# Mutating a nanobody against a Streptomyces DUF2442 protein

The nanobody covered a largely nonpolar surface of its target, a DUF2442 domain-containing protein from Streptomyces. This surface ran from a pair of strands across the end of a helix and into the neighbouring loops, with an arginine and a glutamate among its hydrophobic side chains.

Target sequence: MEHAPIVVHRIAPSGGRRVTIRVGGTETVLGVAHKDADLIEFLRRVELPDPDELVFGDSTAIEWQADGPHVYEAEDEPPPADLP

Starting nanobody: EVQLLESGGGEVQPGGSLRLSCAASGFAFSKNIMSWYRQAPGKQREWVSTIFATGFTLYAESVKGRFTISRDNAKNTLYLQMSSLRAEDTAVYYCAKDYPPEDPSLEEWYKPDYWGQGTLVTVKP

Structure prediction before any mutation:
């Protein structure tokens, strides 16, 4: 089975994206990224080569699920500017 | 030339604790990613925990909060402290030297290059 080793999950309702890594066939959480720099740091911690290039290049090592790359904001719905 | 020798296994009652050790030689231990895996009778090997040369640690969900991986680079030794042991933790535990692929897009990363012979942990029913 050929899956990207790093998965950036959909944007959470609370904001940010859960990032997981596949180790030994098991998916585990690296953290919640709120910006590209967070994702780069997670990749550095786990010793991936050239984490900047993985995040910004055309690498297939990262799968961006559901939402597009480089976007970390919660679904855009106007927050309660005028609560009823 | 790479050698990994596990020790510390044995029988323990549920809720008990054990500390596994893995003596490593034949490679630059401090610069390598090290992992524990386990294999219960009749099951496939499963990943347990990894410690990176950076000191960052990862755990399988089933052991998180109960197991702690650590390393002593001066002694070339990897450890797994196991606590709150359960029957499902019964397995042969293997120390492994993992290696990230040169191209991270090609396959599952942190695939073991080398294994120890394993040490048996039995949690009594």
């Amino acid at each position: 089975m050929e899956h990207a080793p790093i998965v950036v999950h959909r944007i959470a309702p609370s904001g940010g994206r859960r990032v997981t890594i596949r180790v030994g066939g098991t998916e585990t959480v690296l953290g919640v990224a709120h910006k590209d720099a967070d994702l780069i740091e997670f990749l550095r911690r786990v010793e991936l080569p050239d984490p900047d290039e993985l995040v910004f290049g055309d690498s297939t090592a990262i799968e961006w699920q559901a939402d597009g790359p480089h976007v970390y904001e919660a679904e855009d719905e106007p927050p309660p500017a005028d609560l009823p | 030339e790479v050698q990994l020798l596990e020790s510390g296994g044995g029988e323990v009652q549920p809720g008990g604790s054990l500390r596994l050790s893995c003596a490593a030689s034949g490679f630059a231990f401090s610069k390598n990613i090290m992992s524990w895996y386990r294999q219960a009778p009749g099951k496939q090997r499963e990943w347990v925990s990894t410690i990176f040369a950076t000191g960052f640690t990862l755990y399988a969900e089933s052991v998180k909060g109960r197991f702690t991986i650590s390393r002593d680079n001066a002694k070339n030794t990897l450890y797994l402290q196991m606590s709150s042991l359960r029957a499902e933790d019964t397995a042969v535990y293997y120390c492994a030297k993992d290696y990230p692929p040169e191209d991270p897009s090609l396959e599952e990363w942190y695939k073991p290059d080398y294994w120890g012979q394993g040490t048996l942990v039995t949690v009594k029913p």

Residues are numbered sequentially along each chain, not by an antibody scheme. The binder's CDR2 loop lay against target Arg45, Val46 and Glu47 at the helix end, while its Trp47 and Leu58 covered the strands around target Thr28. Its CDR3 loop reached target residues including Pro5, Val23, Leu48 and Ala61. All structures and outcomes described here were computed from predictions of the interface, not measured. Each mutant was compared with its parent, the best design up to that point.

1. E102D shortened a CDR3 glutamate that only grazed target Pro49. Predicted affinity was essentially unchanged, and the parent was kept. Aspartate made the same glancing contact, so the length of this acidic side chain probably mattered little.

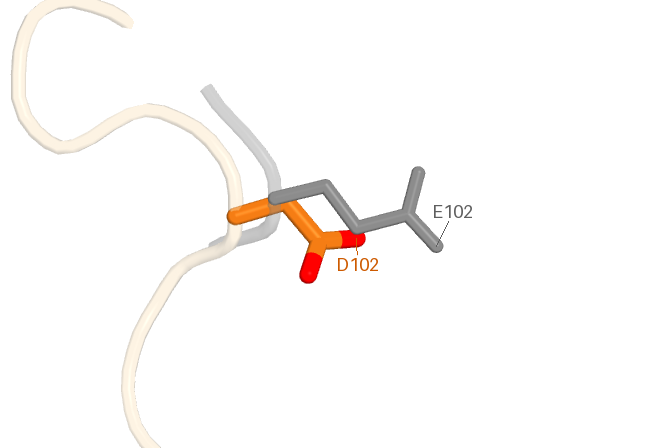
Close-up of E102D, with the old side chain gray and the new one orange; target residues, blue in these close-ups, are too distant to appear here. Throughout, dashed lines are the polar contacts of just the one model drawn; the text goes by what most predictions agree on, which may be fewer bonds.

2. F52R and T54R placed two arginines in CDR2. Phe52 had rested against target Val46 and Glu47, while Thr54 touched target Arg45 and Glu47 and hydrogen-bonded to the Arg45 backbone. By the model, the mutant was far less likely to bind. It could not be placed reliably on the target. Lost packing or repulsion from Arg45 may have outweighed any attraction to Glu47, but neither mutation was tested alone.

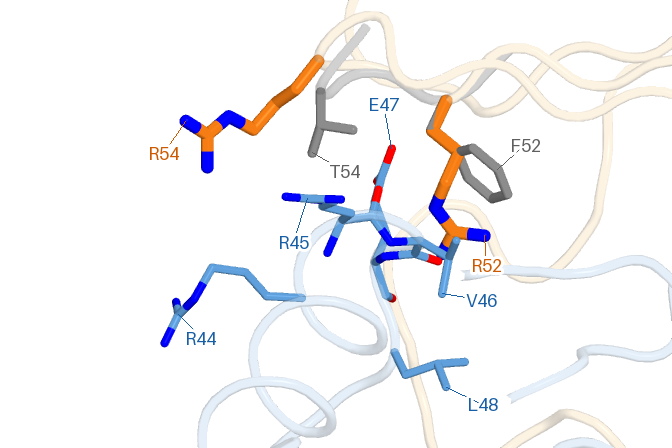
F52R and T54R laid onto the parent's pose, with target residues Arg44 through Leu48.

3. F56H exchanged the CDR2 phenyl ring lying against target Arg45 and Val46 for an imidazole. This single mutation was expected to reduce affinity sharply. No dependable structure emerged, but a smaller, more polar ring was probably a poor partner for valine and the hydrocarbon stem of arginine.

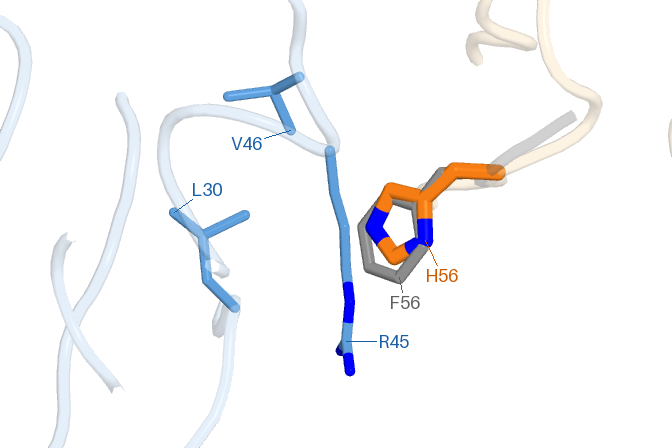
F56H laid onto the parent's pose, beside target Leu30, Arg45 and Val46.

4. F52Y added a hydroxyl to the ring contacting target Val46 and Glu47, and S105T added a methyl to a CDR3 serine touching target Thr60 and Ala61. The model rated the pair less likely to bind. The new contacts were uncertain. Either addition might have crowded its neighbours, as even conservative mutations can at an interface.

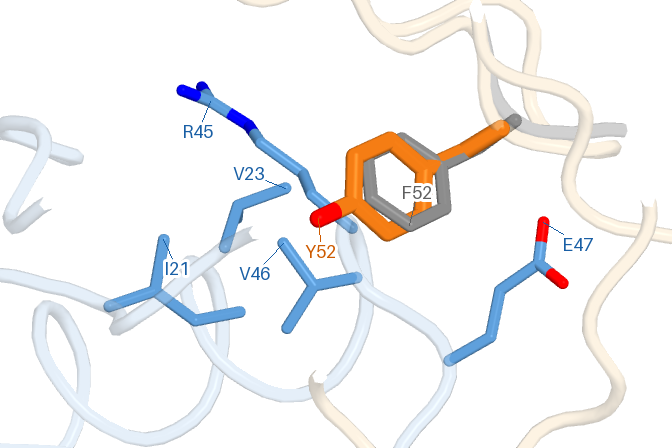
F52Y with target Ile21, Val23, Arg45, Val46 and Glu47.

5. I33N made a CDR1 residue next to target Glu47 polar, while F56I replaced the ring over target Arg45 and Val46 with a branched chain. Expected affinity fell steeply, and the binder's placement was unresolved. Isoleucine may have lacked the flat face needed at position 56, although the loss of nonpolar contact at position 33 could also have been responsible.

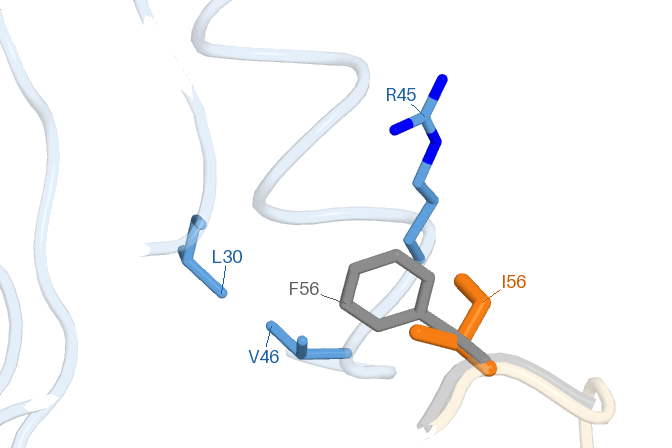
F56I laid onto the parent's pose, near target Leu30, Arg45 and Val46.

6. A53N enlarged a CDR2 alanine whose backbone hydrogen-bonded to target Glu47. Alongside it, W109V shrank a CDR3 tryptophan that spanned target Pro5, Ile6, Ile21 and Leu48. Binding became much less likely in the model, which gave no trustworthy arrangement of the complex. Valine was perhaps too short to cover that hydrophobic patch, but its effect could not be separated from the asparagine's.

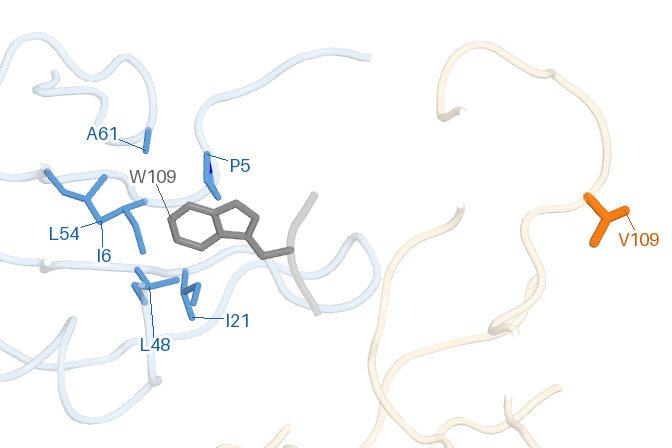
W109V laid onto the parent's pose, among target Pro5, Ile6, Ile21, Leu48, Leu54 and Ala61.

7. P104V replaced a CDR3 proline that sat against target Pro49, Leu54 and Ala61. The mutation was expected to enhance affinity, and this mutant became the parent. Valine itself made no consistent contact, but the binder shifted. Its Tyr37 now met target Gly24, its Leu106 met target Ala61 and its Trp109 met target Pro49. Meanwhile, binder Ser105 left target Thr60 and Ala61, and Trp109 left target Ile6. The benefit was probably indirect, with the removal of proline's backbone constraint letting the loop settle differently.

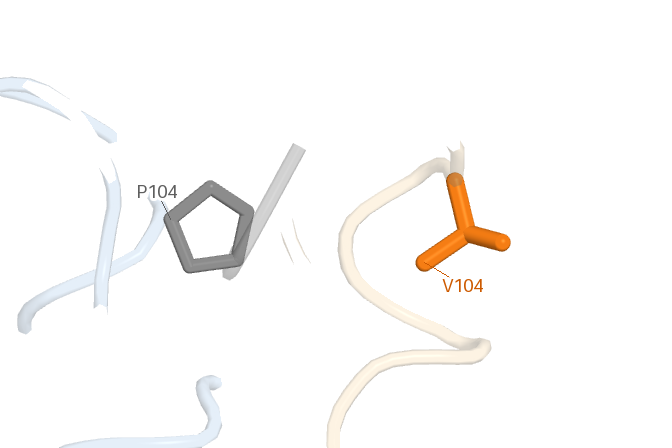
P104V with the old binder laid onto the new pose and no target residue near enough to draw.

8. T54W put a bulky ring in place of the threonine that hydrogen-bonded to target Glu47 and the Arg45 backbone. E102V removed a CDR3 charge that had no regular partner on the target. Together they made binding far less likely, by the model, and left the geometry unclear. Position 54 was the likelier cause, since tryptophan lacks threonine's hydroxyl and needs much more room.

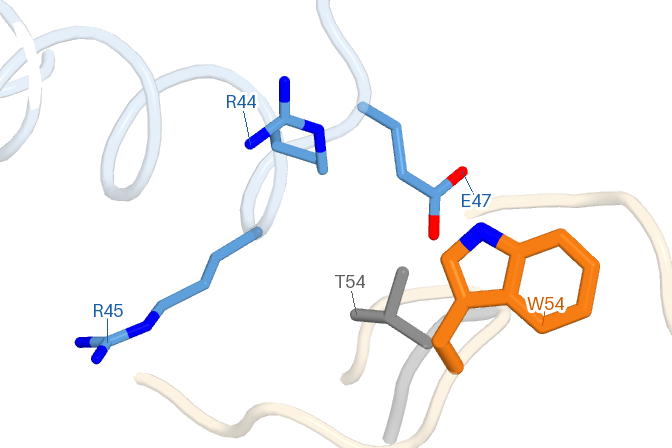
T54W laid onto the parent's pose, with target Arg44, Arg45 and Glu47.

9. W109F substituted a single ring for the tryptophan, which by now touched target Leu48 and Pro49. The model found this mutant more likely to bind, and the mutation was carried forward with P104V. Phenylalanine kept both contacts and added target Pro5. A more compact but still substantial hydrophobic group apparently fitted better among the leucine and prolines.

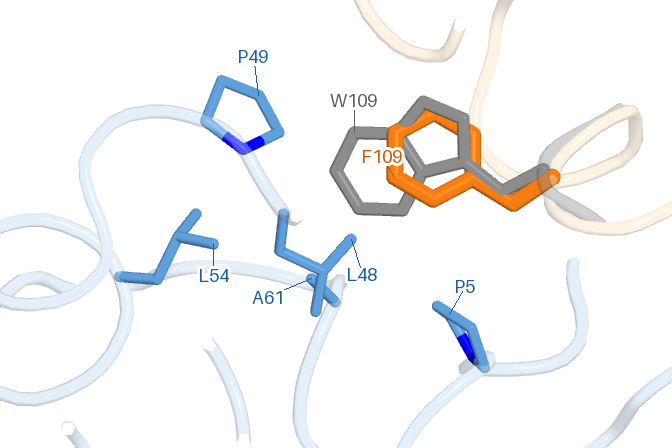
W109F among target Pro5, Leu48, Pro49, Leu54 and Ala61.

10. F56Q introduced a flexible amide where the phenyl ring covered target Leu30, Arg45 and Val46. A large reduction in affinity was predicted, with no reliable picture of the new contacts. Like histidine before it, glutamine was tested alone, and the two results suggested that this patch favored a broad nonpolar face.

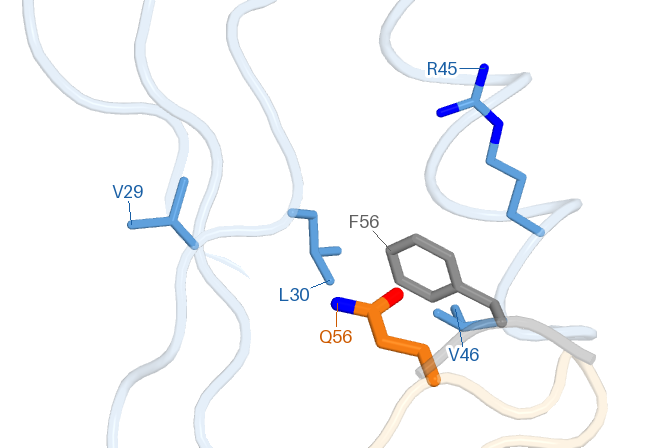
F56Q beside target Val29, Leu30, Arg45 and Val46.

11. L106P and Y110N both altered CDR3. Leu106 had touched target Thr60 and Ala61. Tyr110 had nestled among target Pro5, Ile21, Val23, Val46 and Leu48, hydrogen-bonding to the Val46 backbone and, through its own backbone, to that of target Gly24. The mutant was far less likely to bind, according to the model. Pro106 met target Pro5 instead, and Asn110 merely brushed Val23 and Gly24. Losing the tyrosine's network seemed costly, though proline may also have distorted the loop.

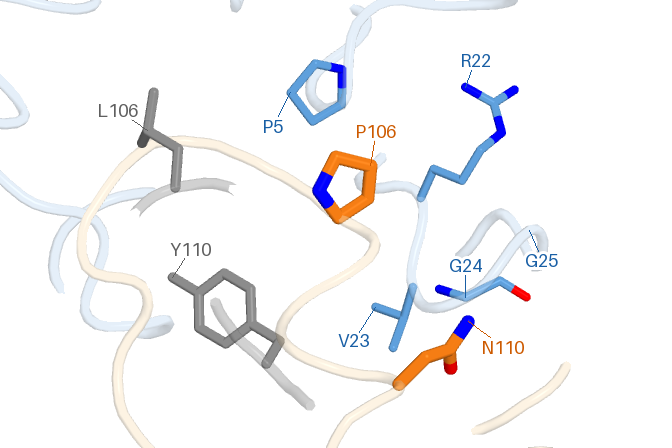
Y110N and L106P with the old binder laid onto the new pose, showing target Pro5 and Arg22 through Gly25.

12. Y110G, by itself, removed the side chain that bridged the target's strand at Ile21 and Val23 and its helix at Val46. This was expected to reduce affinity greatly. Glycine kept only a faint contact with target Gly24, and both hydrogen bonds disappeared. New bonds from binder Thr54 to target Glu47 and from binder Tyr59 to target Thr28 did not compensate, which pointed to Tyr110 as an anchor.

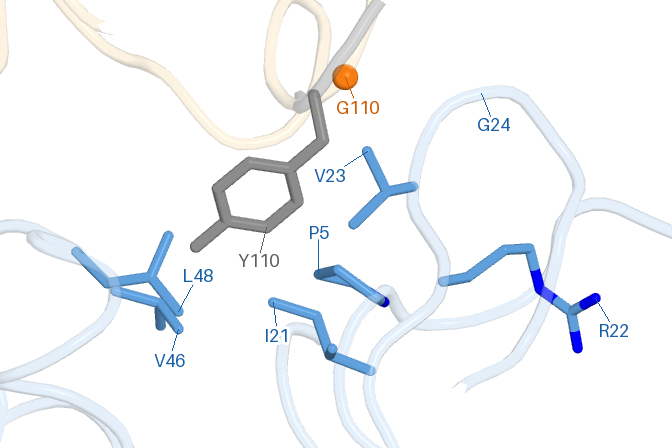
Y110G with target Pro5, Ile21 through Gly24, Val46 and Leu48.

13. F109G and Y110T removed adjacent rings, the first from target Pro5, Leu48 and Pro49 and the second from its site between target Val23 and Val46. The model judged binding much less likely and could not settle on a placement. Glycine and threonine presumably left too little side chain to cover this hydrophobic area.

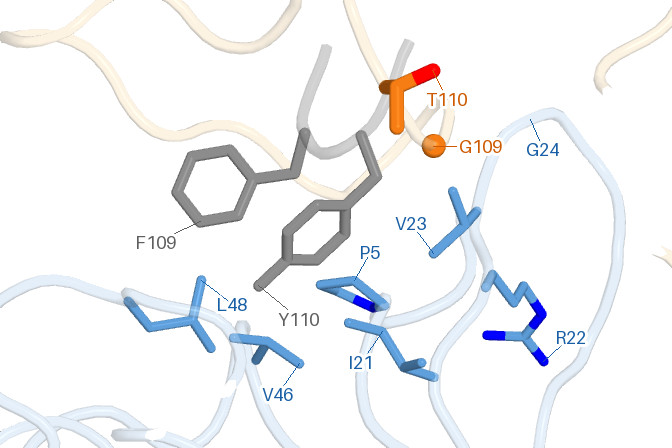
Y110T and F109G with target Pro5, Ile21 through Gly24, Val46 and Leu48.

14. A53T added a hydroxyl and a methyl to the alanine whose backbone bonded to target Glu47. Predicted affinity declined. Threonine kept that bond and gained both another hydrogen bond and packing with Glu47. However, binder Thr54 lost its hydrogen bond and packing with target Arg45, and binder Phe109 lost target Pro49. The local gain seems to have come at the expense of more useful contacts.

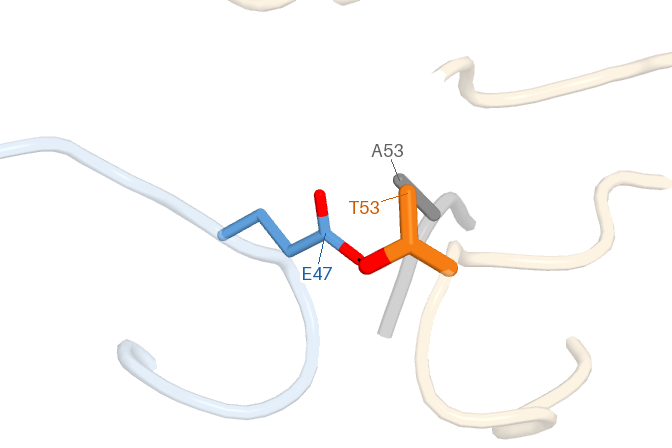
A53T next to target Glu47.

15. L106Y placed an aromatic ring where leucine met target Thr60 and Ala61, and F109L placed leucine where a ring met target Pro5, Leu48 and Pro49. The combination was expected to enhance affinity and became the parent. Tyr106 kept the old contacts and extended to Pro5, while Leu109 held Pro5 and Leu48. Binder Tyr110 lost contact with Pro5, and binder Glu107 no longer lay near target Glu2. Better shared packing and relief of that like-charge repulsion may both have helped, but neither mutation could be credited alone.

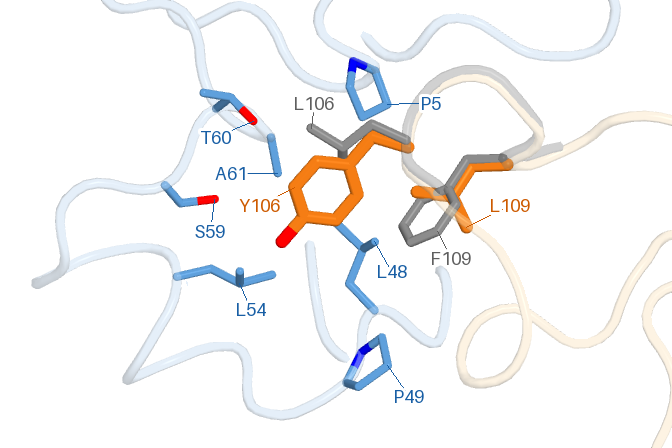
L106Y and F109L among target Pro5, Leu48, Pro49, Leu54, Ser59, Thr60 and Ala61.

16. Y59K put a positive charge in place of a CDR2 tyrosine that, in this parent, only skimmed target Thr28. The mutant was about as likely to bind, by the model, and was not adopted. Lysine touched Thr28 just as lightly, suggesting that this side chain contributed little. Binder Glu107 again approached target Glu2, so that repulsion was probably minor.

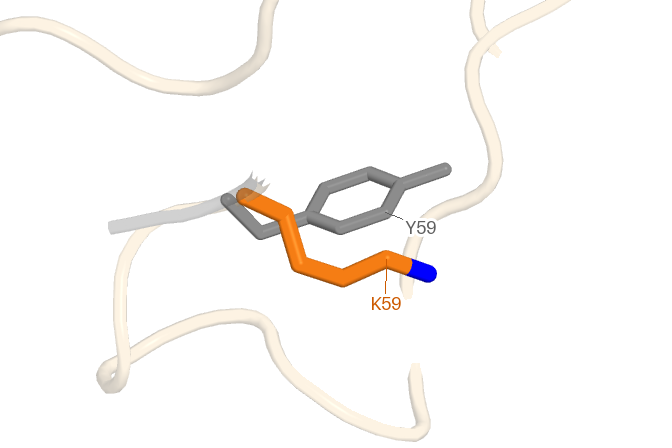
Y59K, with no target residue close enough to be shown.

17. T54W replaced the threonine bonded to the backbone of target Arg45, and Y106N replaced the ring lying across target Pro5, Thr60 and Ala61. The computed outcome was a severe loss of affinity, without a dependable structure. Both mutants containing Trp54 thus fared badly, consistent with crowding at the helix end. Each carried a second mutation, however, and here asparagine may also have given up useful packing.

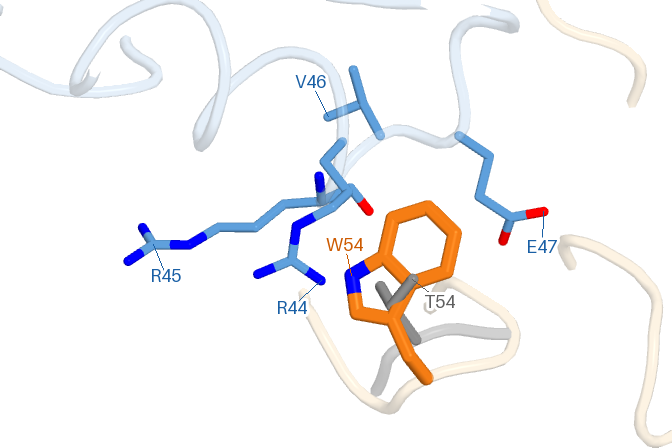
T54W laid onto the parent's pose, beside target Arg44 through Glu47.

18. Y110H put a smaller ring in place of the tyrosine that contacted target Ile21, Val23 and Val46 and bonded to the Gly24 and Val46 backbones. By the model, binding was far less likely. Histidine held no lasting contact with the target, and binder Tyr106 slipped off target Pro5 and Thr60. Aromatic character alone appeared insufficient without tyrosine's reach, nonpolar surface and hydroxyl.

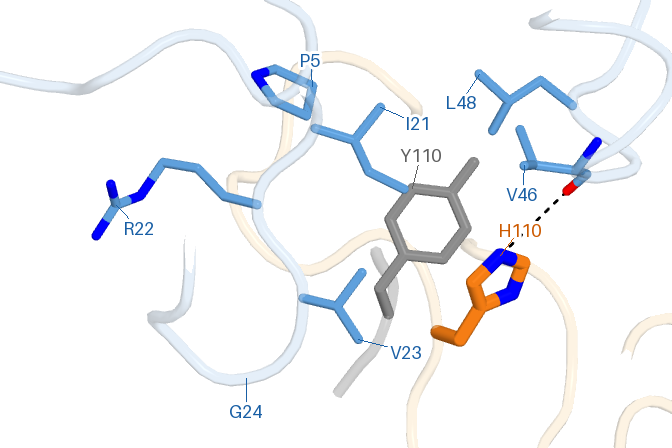
Y110H with target Pro5, Ile21 through Gly24, Val46 and Leu48.

The best design was mutant 15, which differed from the start by P104V, L106Y and W109L, the last reached by way of phenylalanine. The model rated it far more likely to bind than the starting nanobody, and its interface was predicted with confidence.

Final nanobody: EVQLLESGGGEVQPGGSLRLSCAASGFAFSKNIMSWYRQAPGKQREWVSTIFATGFTLYAESVKGRFTISRDNAKNTLYLQMSSLRAEDTAVYYCAKDYPPEDVSYEELYKPDYWGQGTLVTVKP

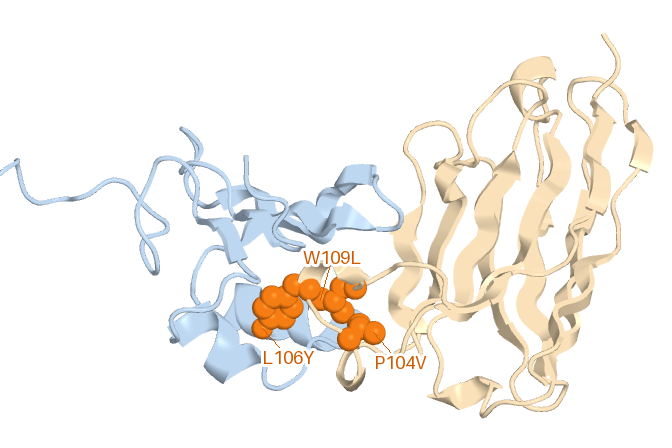
The whole final complex, with the target pale blue, the binder pale orange and the side chains that differ from the start as orange spheres.

Against this target, the predictions favored keeping two aromatic anchors on the binder. Tyr110 joined hydrophobic packing on target Ile21, Val23 and Val46 with hydrogen bonds to the target backbone, and Phe56 laid a nonpolar face over target Leu30, Arg45 and Val46. Every replacement tried at either position was strongly disfavored. At the helix end, the preferred binder residues were Phe52, a small Ala53 and a hydrogen-bonding Thr54, although positions 52 and 54 were changed only in double mutants. Binder Trp47 and Leu58 covered the strands but were never varied.

The predicted gains lay in CDR3: valine instead of proline at 104, and a medium-sized hydrophobic residue at 109, best as leucine paired with tyrosine at 106. Peripheral positions 59 and 102 each tolerated a single mutation without benefit. The predictions argued against shrinking the anchors or making them more polar, against adding bulk or positive charge at positions 52 to 54, and against gaining a hydrogen bond at the cost of a neighbour's contacts.